Scientist: This site mixes hydrophobic side chains with charged ones along a set of β-strands, so a binder has to cover the greasy surface without leaving polar groups buried and unpartnered. The target is the inhibitor I9 domain of subtilisin-like protease 9 from Arthroderma benhamiae.

The target sequence is: SYIVVMKSTISEAEFQTHQAWASKIHRRNLGERDGTLGGLDGLKTTFEFEGLKGYSGAFDKRTIELISRNPAVDYVEVDRVVKL

The starting minibinder, 75 residues long, is: QGPIEMEISATRKGKPIDITLRIKPENYELALKNIDEIEKLIYALIAAYALPDYEYYKKKIIKRAKELGVEVSVN

How do they meet?

Colleague: Every structure and outcome here is a prediction, with no measurement behind it. The binder's first helix sets Tyr43 and Ala47 around target Phe47, its second helix covers target Phe49 and Glu50, and its first strand reaches target Tyr75 and Leu84.

Scientist: What happens with Thr11Arg, Ala44Glu and Ile46His in the binder?

Colleague: Predicted binding is much weaker, and no reliable complex emerges. Ile46, in the first helix, originally rests on target Ile3, while Ala44 lies near target Phe47, Phe49 and Leu52. Polar replacements probably suit those surroundings poorly, though their effects can't be separated from that of Arg11 on the first strand.

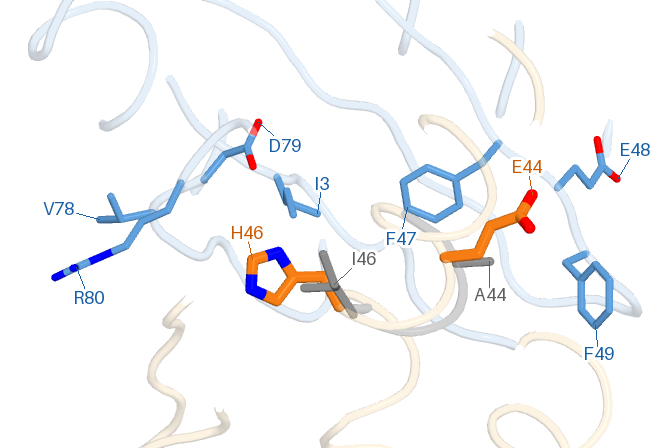
Ile46His and Ala44Glu near target Ile3, Phe47 and Phe49, with old side chains gray, new ones orange and target residues blue. Dashes in these pictures mark polar contacts in a single prediction; the text goes by what most predictions agree on, which may be fewer bonds.

Scientist: And Ala10Ser with Tyr43Ser?

Colleague: This mutant is less likely to bind, by the model, and its placement is uncertain. Ala10 only grazes target Arg80, but Tyr43 spreads across target Ile3, Thr45, Phe47 and Val81 and hydrogen-bonds to target Ser56. Losing that ring is the likelier cause.

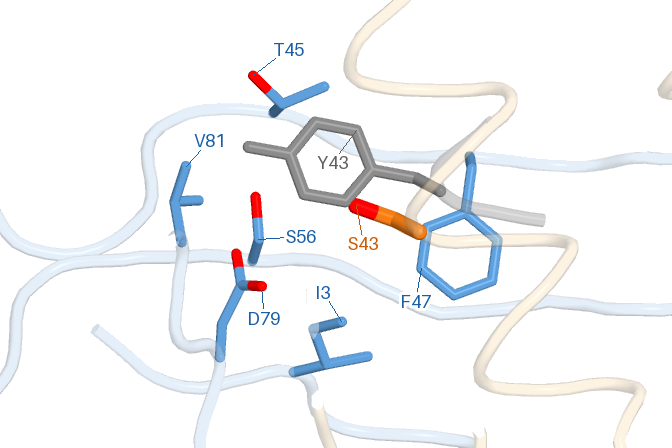
Tyr43Ser beside target Ile3, Phe47 and Ser56.

Scientist: How about Tyr43His with Ile62Lys?

Colleague: The pair is predicted to be neutral, so the starting design stays. Histidine's flat ring preserves most of tyrosine's packing, and it hydrogen-bonds to target Asp79 instead of Ser56, which may explain the tolerance. Position 62, in the second helix, has no lasting target contact either way.

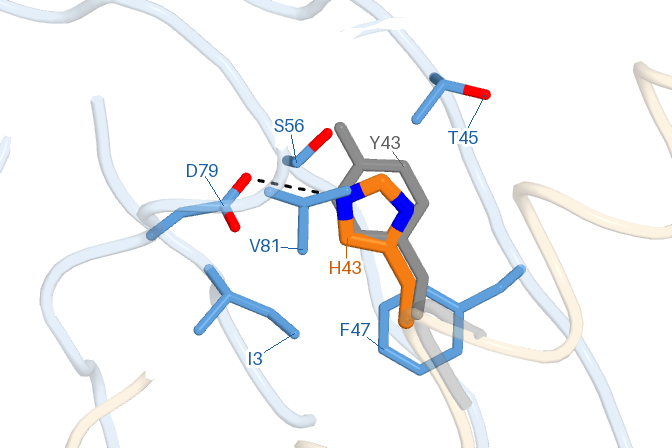
Tyr43His with target Phe47, Ser56 and Asp79.

Scientist: What do Ala10Ser and Thr11Leu do on the first strand?

Colleague: Predicted affinity is about the same, and neither is kept. Both positions go from marginal contact to hydrogen bonding with target Glu77, through backbone in Leu11's case. Binder Glu7 pairs with the backbone of target Val82, but binder Met6 leaves target Leu84, so gains and losses may cancel.

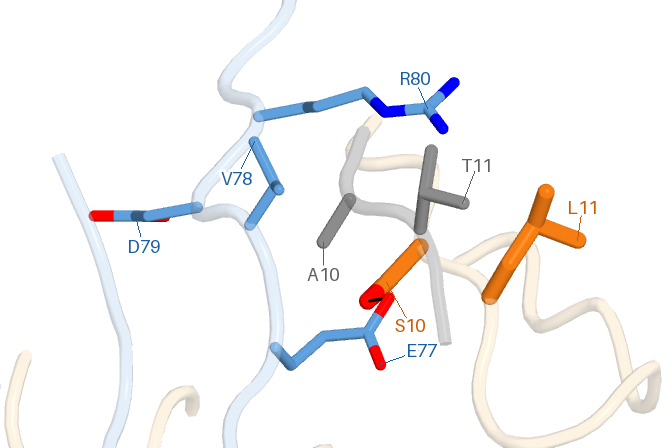
Thr11Leu and Ala10Ser near target Glu77 and Arg80.

Scientist: What about Arg12Lys with Glu39Asp?

Colleague: Predicted binding is much stronger, and this becomes the working design. Lys12 still lies against target Tyr75, without arginine's hydrogen bond. In the first helix, Glu39 hardly reached target Lys83, whereas the shorter Asp39 forms a salt bridge with target Arg80. Binder Ile8 also meets that arginine, and binder Glu7 and Ser9 pair backbone to backbone with target Lys83 and Val81. The bridge and strand pairing plausibly drive the gain, but neither substitution can take sole credit.

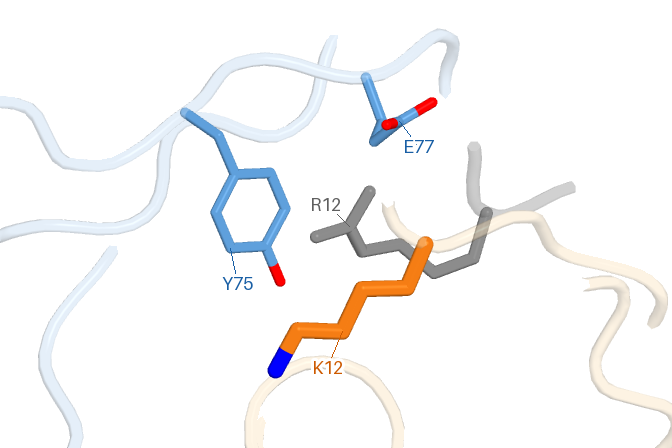
Arg12Lys beside target Tyr75 and Glu77.

Scientist: On that background, how do Gly14His and Tyr57Trp fare?

Colleague: They are predicted to be damaging. In the second helix, tryptophan still covers target Phe49, Glu50 and Leu52, but loses tyrosine's hydrogen bond to the Glu50 backbone. Binder Tyr56 loses its bond to that glutamate too, while His14 in the loop finds no stable partner. The missing hydrogen bonds may be the cost.

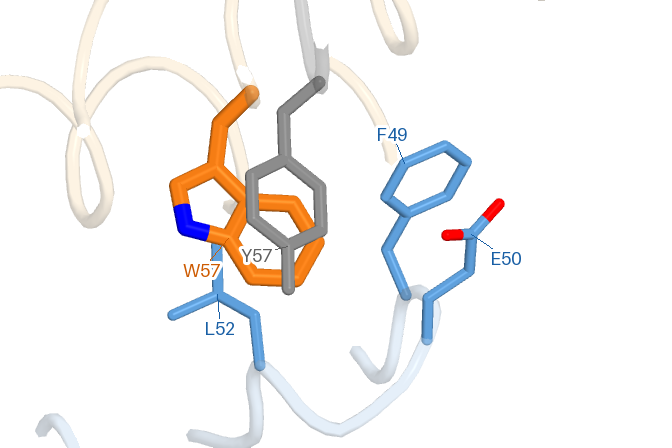
Tyr57Trp with target Phe49, Glu50 and Leu52.

Scientist: And Thr11Leu by itself?

Colleague: Predicted affinity is higher, so Leu11 joins the working design. Threonine scarcely met target Glu77, while leucine nestles against it, presumably using the carbon portion of the glutamate. The earlier neutral mutant also carried Leu11, so its value seems to depend on the surrounding sequence.

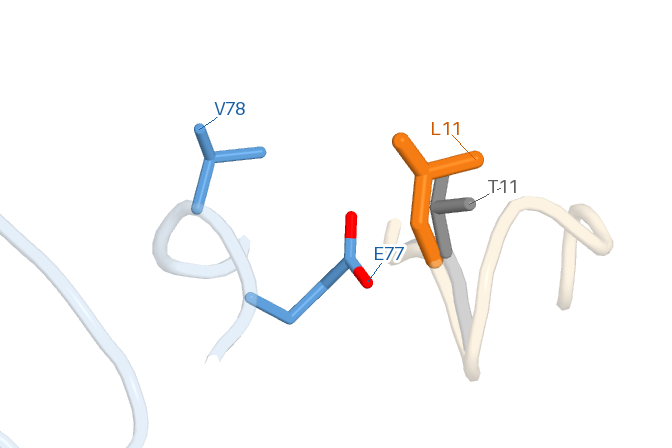
Thr11Leu next to target Glu77 and Val78.

Scientist: What comes of Asp18Asn, Tyr43Ser and Tyr49Phe?

Colleague: The model makes this mutant far less likely to bind. Binder positions 18 and 49 stay out of the interface. Ser43 touches target Phe47 and hydrogen-bonds to target Arg80, but gives up most of tyrosine's packing and its bonds to target Ser56 and Asp79. Serine is probably too small for this space.

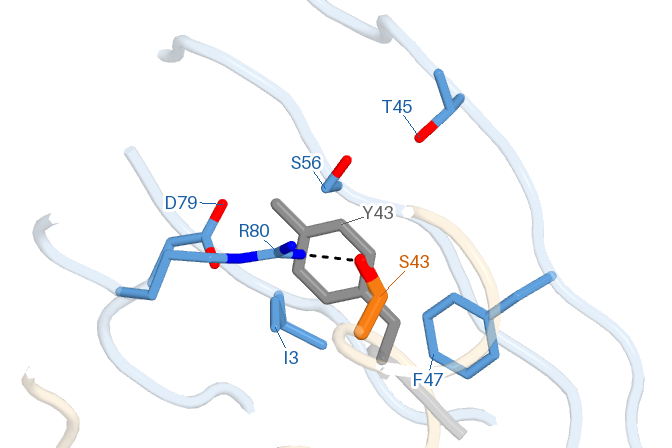
Tyr43Ser among target Phe47, Ser56, Asp79 and Arg80.

Scientist: What does Leu51Arg do, in the loop between the helices?

Colleague: It is predicted to be strongly deleterious. Arginine actually makes more contact with target Leu52 than leucine does. However, binder Leu11 and Lys12 come off target Glu77 and Tyr75, and binder Lys13 loses a salt bridge to target Asp74. The added charge may disturb those lysines.

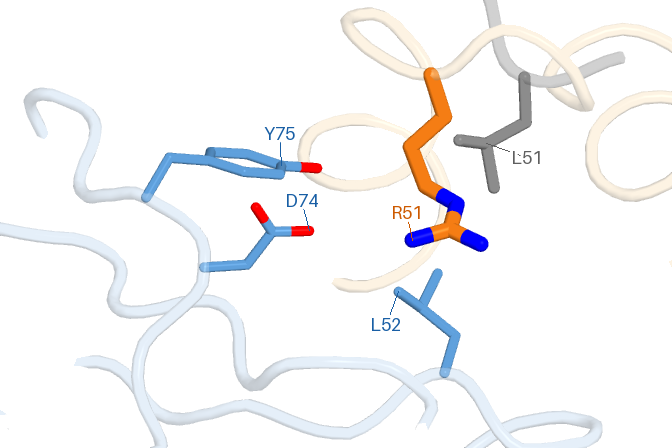
Leu51Arg near target Leu52, Asp74 and Tyr75.

Scientist: And Ile8Ala with Ser73Glu?

Colleague: Predicted affinity is far lower. Ile8 lies across target Arg80 and Val82, whereas alanine meets only target Val81, and the flanking backbone bonds to target Val81 and Lys83 disappear. Position 73, on the third strand, makes no persistent target contact, so I suspect that isoleucine's bulk steadies the strand pairing.

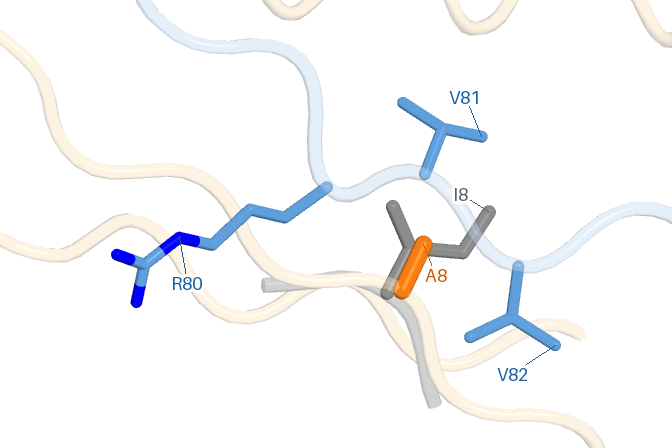
Ile8Ala opposite target Arg80, Val81 and Val82.

Scientist: Suppose Ile8Ala comes with Gln1Glu and Leu51Arg?

Colleague: Predicted binding is again much weaker. Ala8 keeps target Arg80 but loses target Val82, Arg51 leans on target Leu52, and the binder's first residue stays unengaged. Binder positions 10 to 12 also lose packing. Since Leu51Arg is damaging alone, this says little about alanine's share.

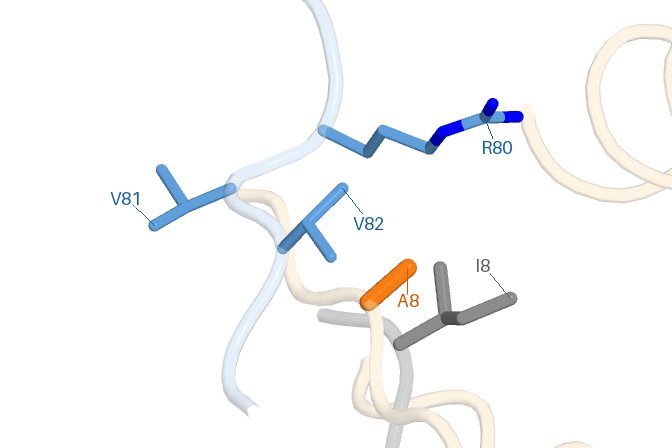
Ile8Ala alongside target Arg80 and Val82.

Scientist: How does Tyr57Met do alone?

Colleague: It is predicted to be highly damaging. Methionine reaches the same target residues, Phe49, Glu50 and Leu52, but cannot donate tyrosine's hydrogen bond to the Glu50 backbone. Binder Lys40 and Ala47 also slip off target Phe47 and Val5. Hydrophobic contact alone appears insufficient here, as with tryptophan.

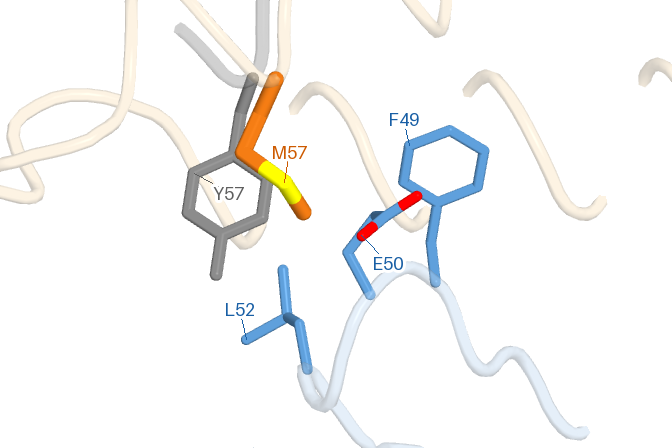
Tyr57Met beside target Phe49, Glu50 and Leu52.

Scientist: What about Glu7Lys, Ile8Val and Lys12Arg, all on the first strand?

Colleague: Together they give lower predicted affinity. The local contacts don't explain it: Lys7 keeps the backbone bond to target Lys83, Val8 keeps isoleucine's partners, and Arg12 regains a hydrogen bond to target Tyr75. The cost may lie elsewhere, since binder Leu11 leaves target Glu77, and binder Tyr43 loses target Thr45 and its bond to target Ser56.

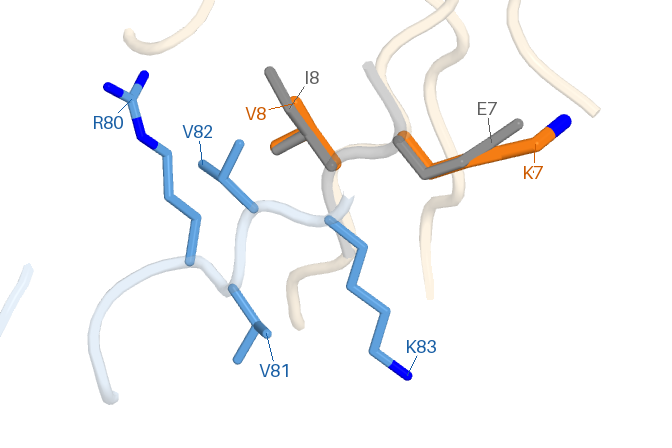
Ile8Val and Glu7Lys along target Arg80 to Lys83.

Scientist: And Lys13Thr, Tyr43Gln and Tyr57Phe?

Colleague: That combination is predicted to be very deleterious. Thr13 trades the salt bridge with target Asp74 for a backbone hydrogen bond to target Glu77. Gln43 bonds to target Thr45 and Ser56 but covers much less surface than tyrosine. Phe57, lacking the hydroxyl, loses the bond to target Glu50, and it also leaves target Phe49. Any of these could contribute.

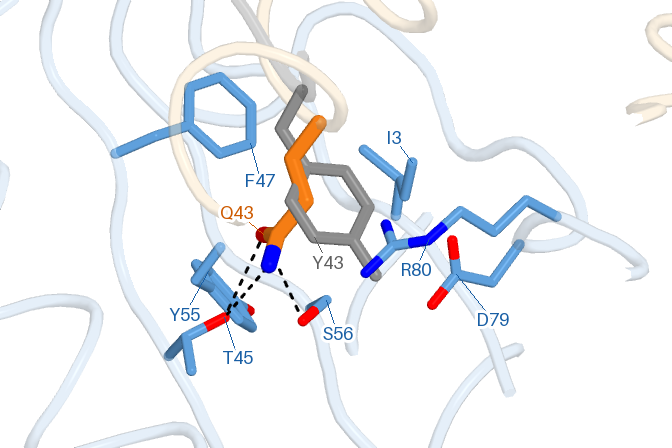
Tyr43Gln with target Thr45, Phe47 and Ser56.

Scientist: What happens with Tyr43Trp, Ala47Trp and Tyr57Met?

Colleague: Binding is far less likely, by the model, which finds no dependable arrangement. Ala47 fits against target Val5 and Phe47, one helical turn from binder Tyr43, so two tryptophans may overcrowd that face. That remains a guess, because Tyr57Met is already very costly alone.

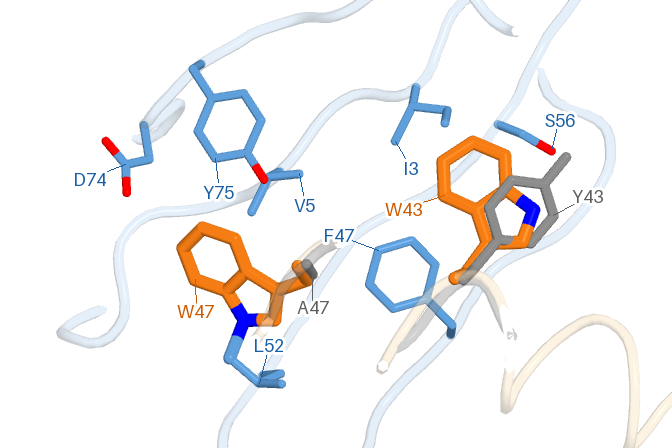
Tyr43Trp and Ala47Trp near target Ile3, Val5, Phe47 and Tyr75.

Scientist: How about Lys13Thr with Tyr43Asp?

Colleague: Predicted binding is far weaker, and the binder shifts on the target. Asp43 hydrogen-bonds to target Thr45 and Ser56, but puts a negative charge near target Asp79, formerly tyrosine's hydrogen-bond partner. Repulsion there plausibly adds to Thr13's loss of the salt bridge to target Asp74. Binder Glu7 also loses its pairing with target Lys83.

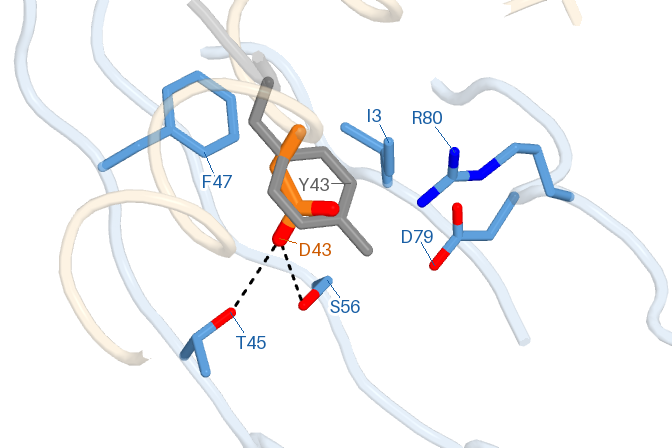
Tyr43Asp beside target Thr45, Ser56 and Asp79.

Scientist: What do Glu5Val, Ala10Gln and Ala44Phe give?

Colleague: Much lower predicted affinity, with no trustworthy structure to inspect. Glu5 only brushes target Leu84, but in the working design Ala10 sits against target Arg80 and Ala44 against target Phe49. Where a methyl group already makes contact, larger side chains may not fit.

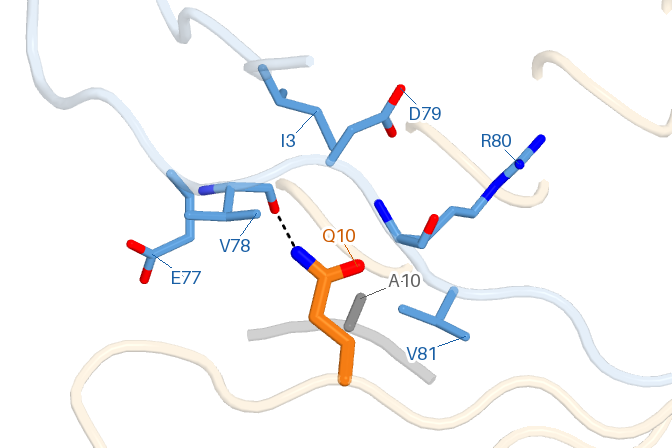
Ala10Gln near target Glu77, Asp79 and Arg80.

Scientist: And Ser9Tyr, Lys12Val and Ala44Ser?

Colleague: They are predicted to be advantageous, and all three enter the working design. Tyr9 keeps the backbone bond to target Val81 and adds packing against target Lys83. Val12 holds on to target Tyr75, while Ser44 only skims target Phe49, which alanine contacted. Binder Ala47 and Ala50 also engage target Tyr75, although Leu11's packing and Lys13's salt bridge go. Tyrosine and valine both suit β-strands, which may help, but the individual contributions are unresolved.

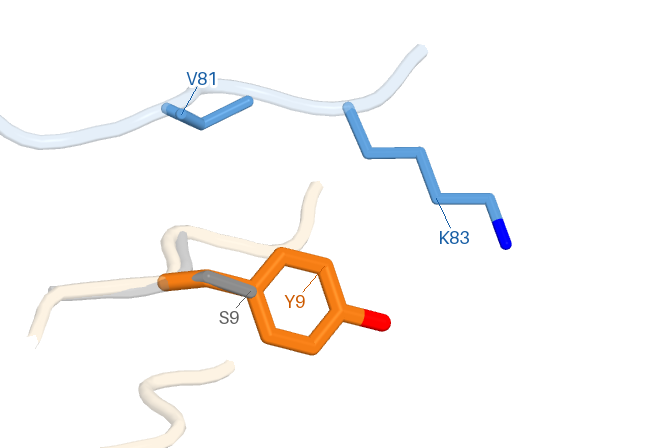
Ser9Tyr with target Val81 and Lys83.

Scientist: From there, what about Glu7Ser, Val12Ser and Tyr43Gln?

Colleague: Predicted binding is weaker. Ser7 retains the backbone bond to target Lys83, but Ser12 nearly loses touch with target Tyr75. Gln43 again hydrogen-bonds to target Thr45 and Ser56 while keeping only target Phe47 from tyrosine's packing, and binder Lys40 lifts off target Thr45 to Phe47. New polar contacts apparently fail to repay the lost coverage.

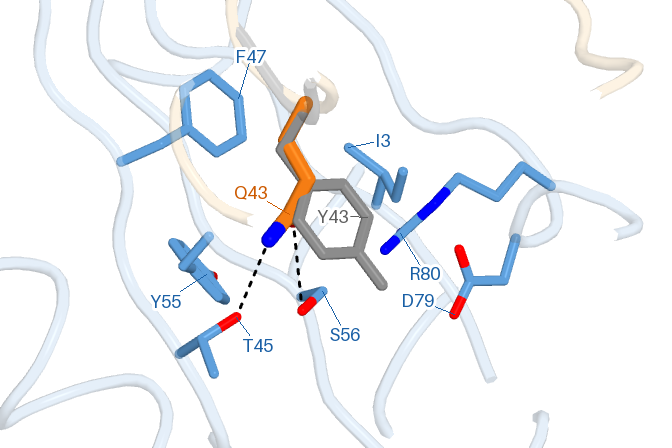
Tyr43Gln among target Thr45, Phe47, Ser56 and Asp79.

Scientist: Which design comes out best overall?

Colleague: The one carrying Ser9Tyr, Thr11Leu, Arg12Val, Glu39Asp and Ala44Ser relative to the start. Its predicted binding is much stronger than the original's, and its interface is modelled with confidence.

Its sequence is: QGPIEMEIYALVKGKPIDITLRIKPENYELALKNIDEIDKLIYSLIAAYALPDYEYYKKKIIKRAKELGVEVSVN

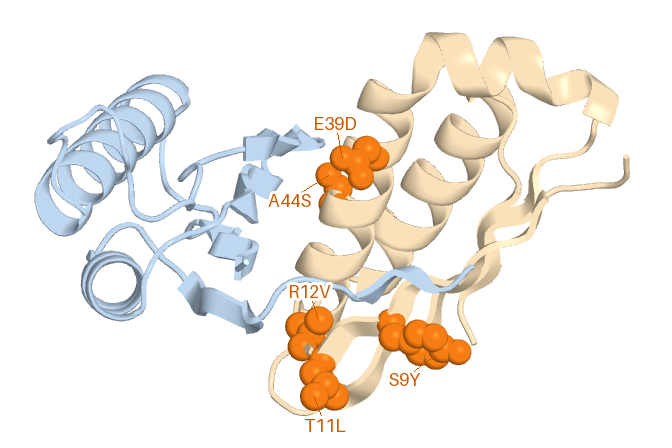
The whole final complex, with the target pale blue, the binder pale orange and side chains that differ from the start as orange spheres.

Scientist: So what does this target want from a binder?

Colleague: The predictions favor two tyrosines that combine broad packing with a hydrogen bond. Binder Tyr43 covers target Ile3 and Phe47 and bonds to target Asp79, with histidine the only replacement seen in a tolerated mutant. Binder Tyr57 covers target Phe49 and Leu52 and bonds to the backbone of target Glu50.

They also favor a first strand paired with target Val81 and Lys83 through binder positions 7 and 9, with a bulky hydrophobic Ile8 between them. The best design adds a salt bridge from Asp39 to target Arg80, nonpolar contact from position 12 to target Tyr75, and small residues at binder positions 10, 44 and 47.

They argue against small or acidic residues at binder position 43, replacing Tyr57, and arginine at 51. Bulk at the small positions looks risky too, though that evidence comes only from combined substitutions.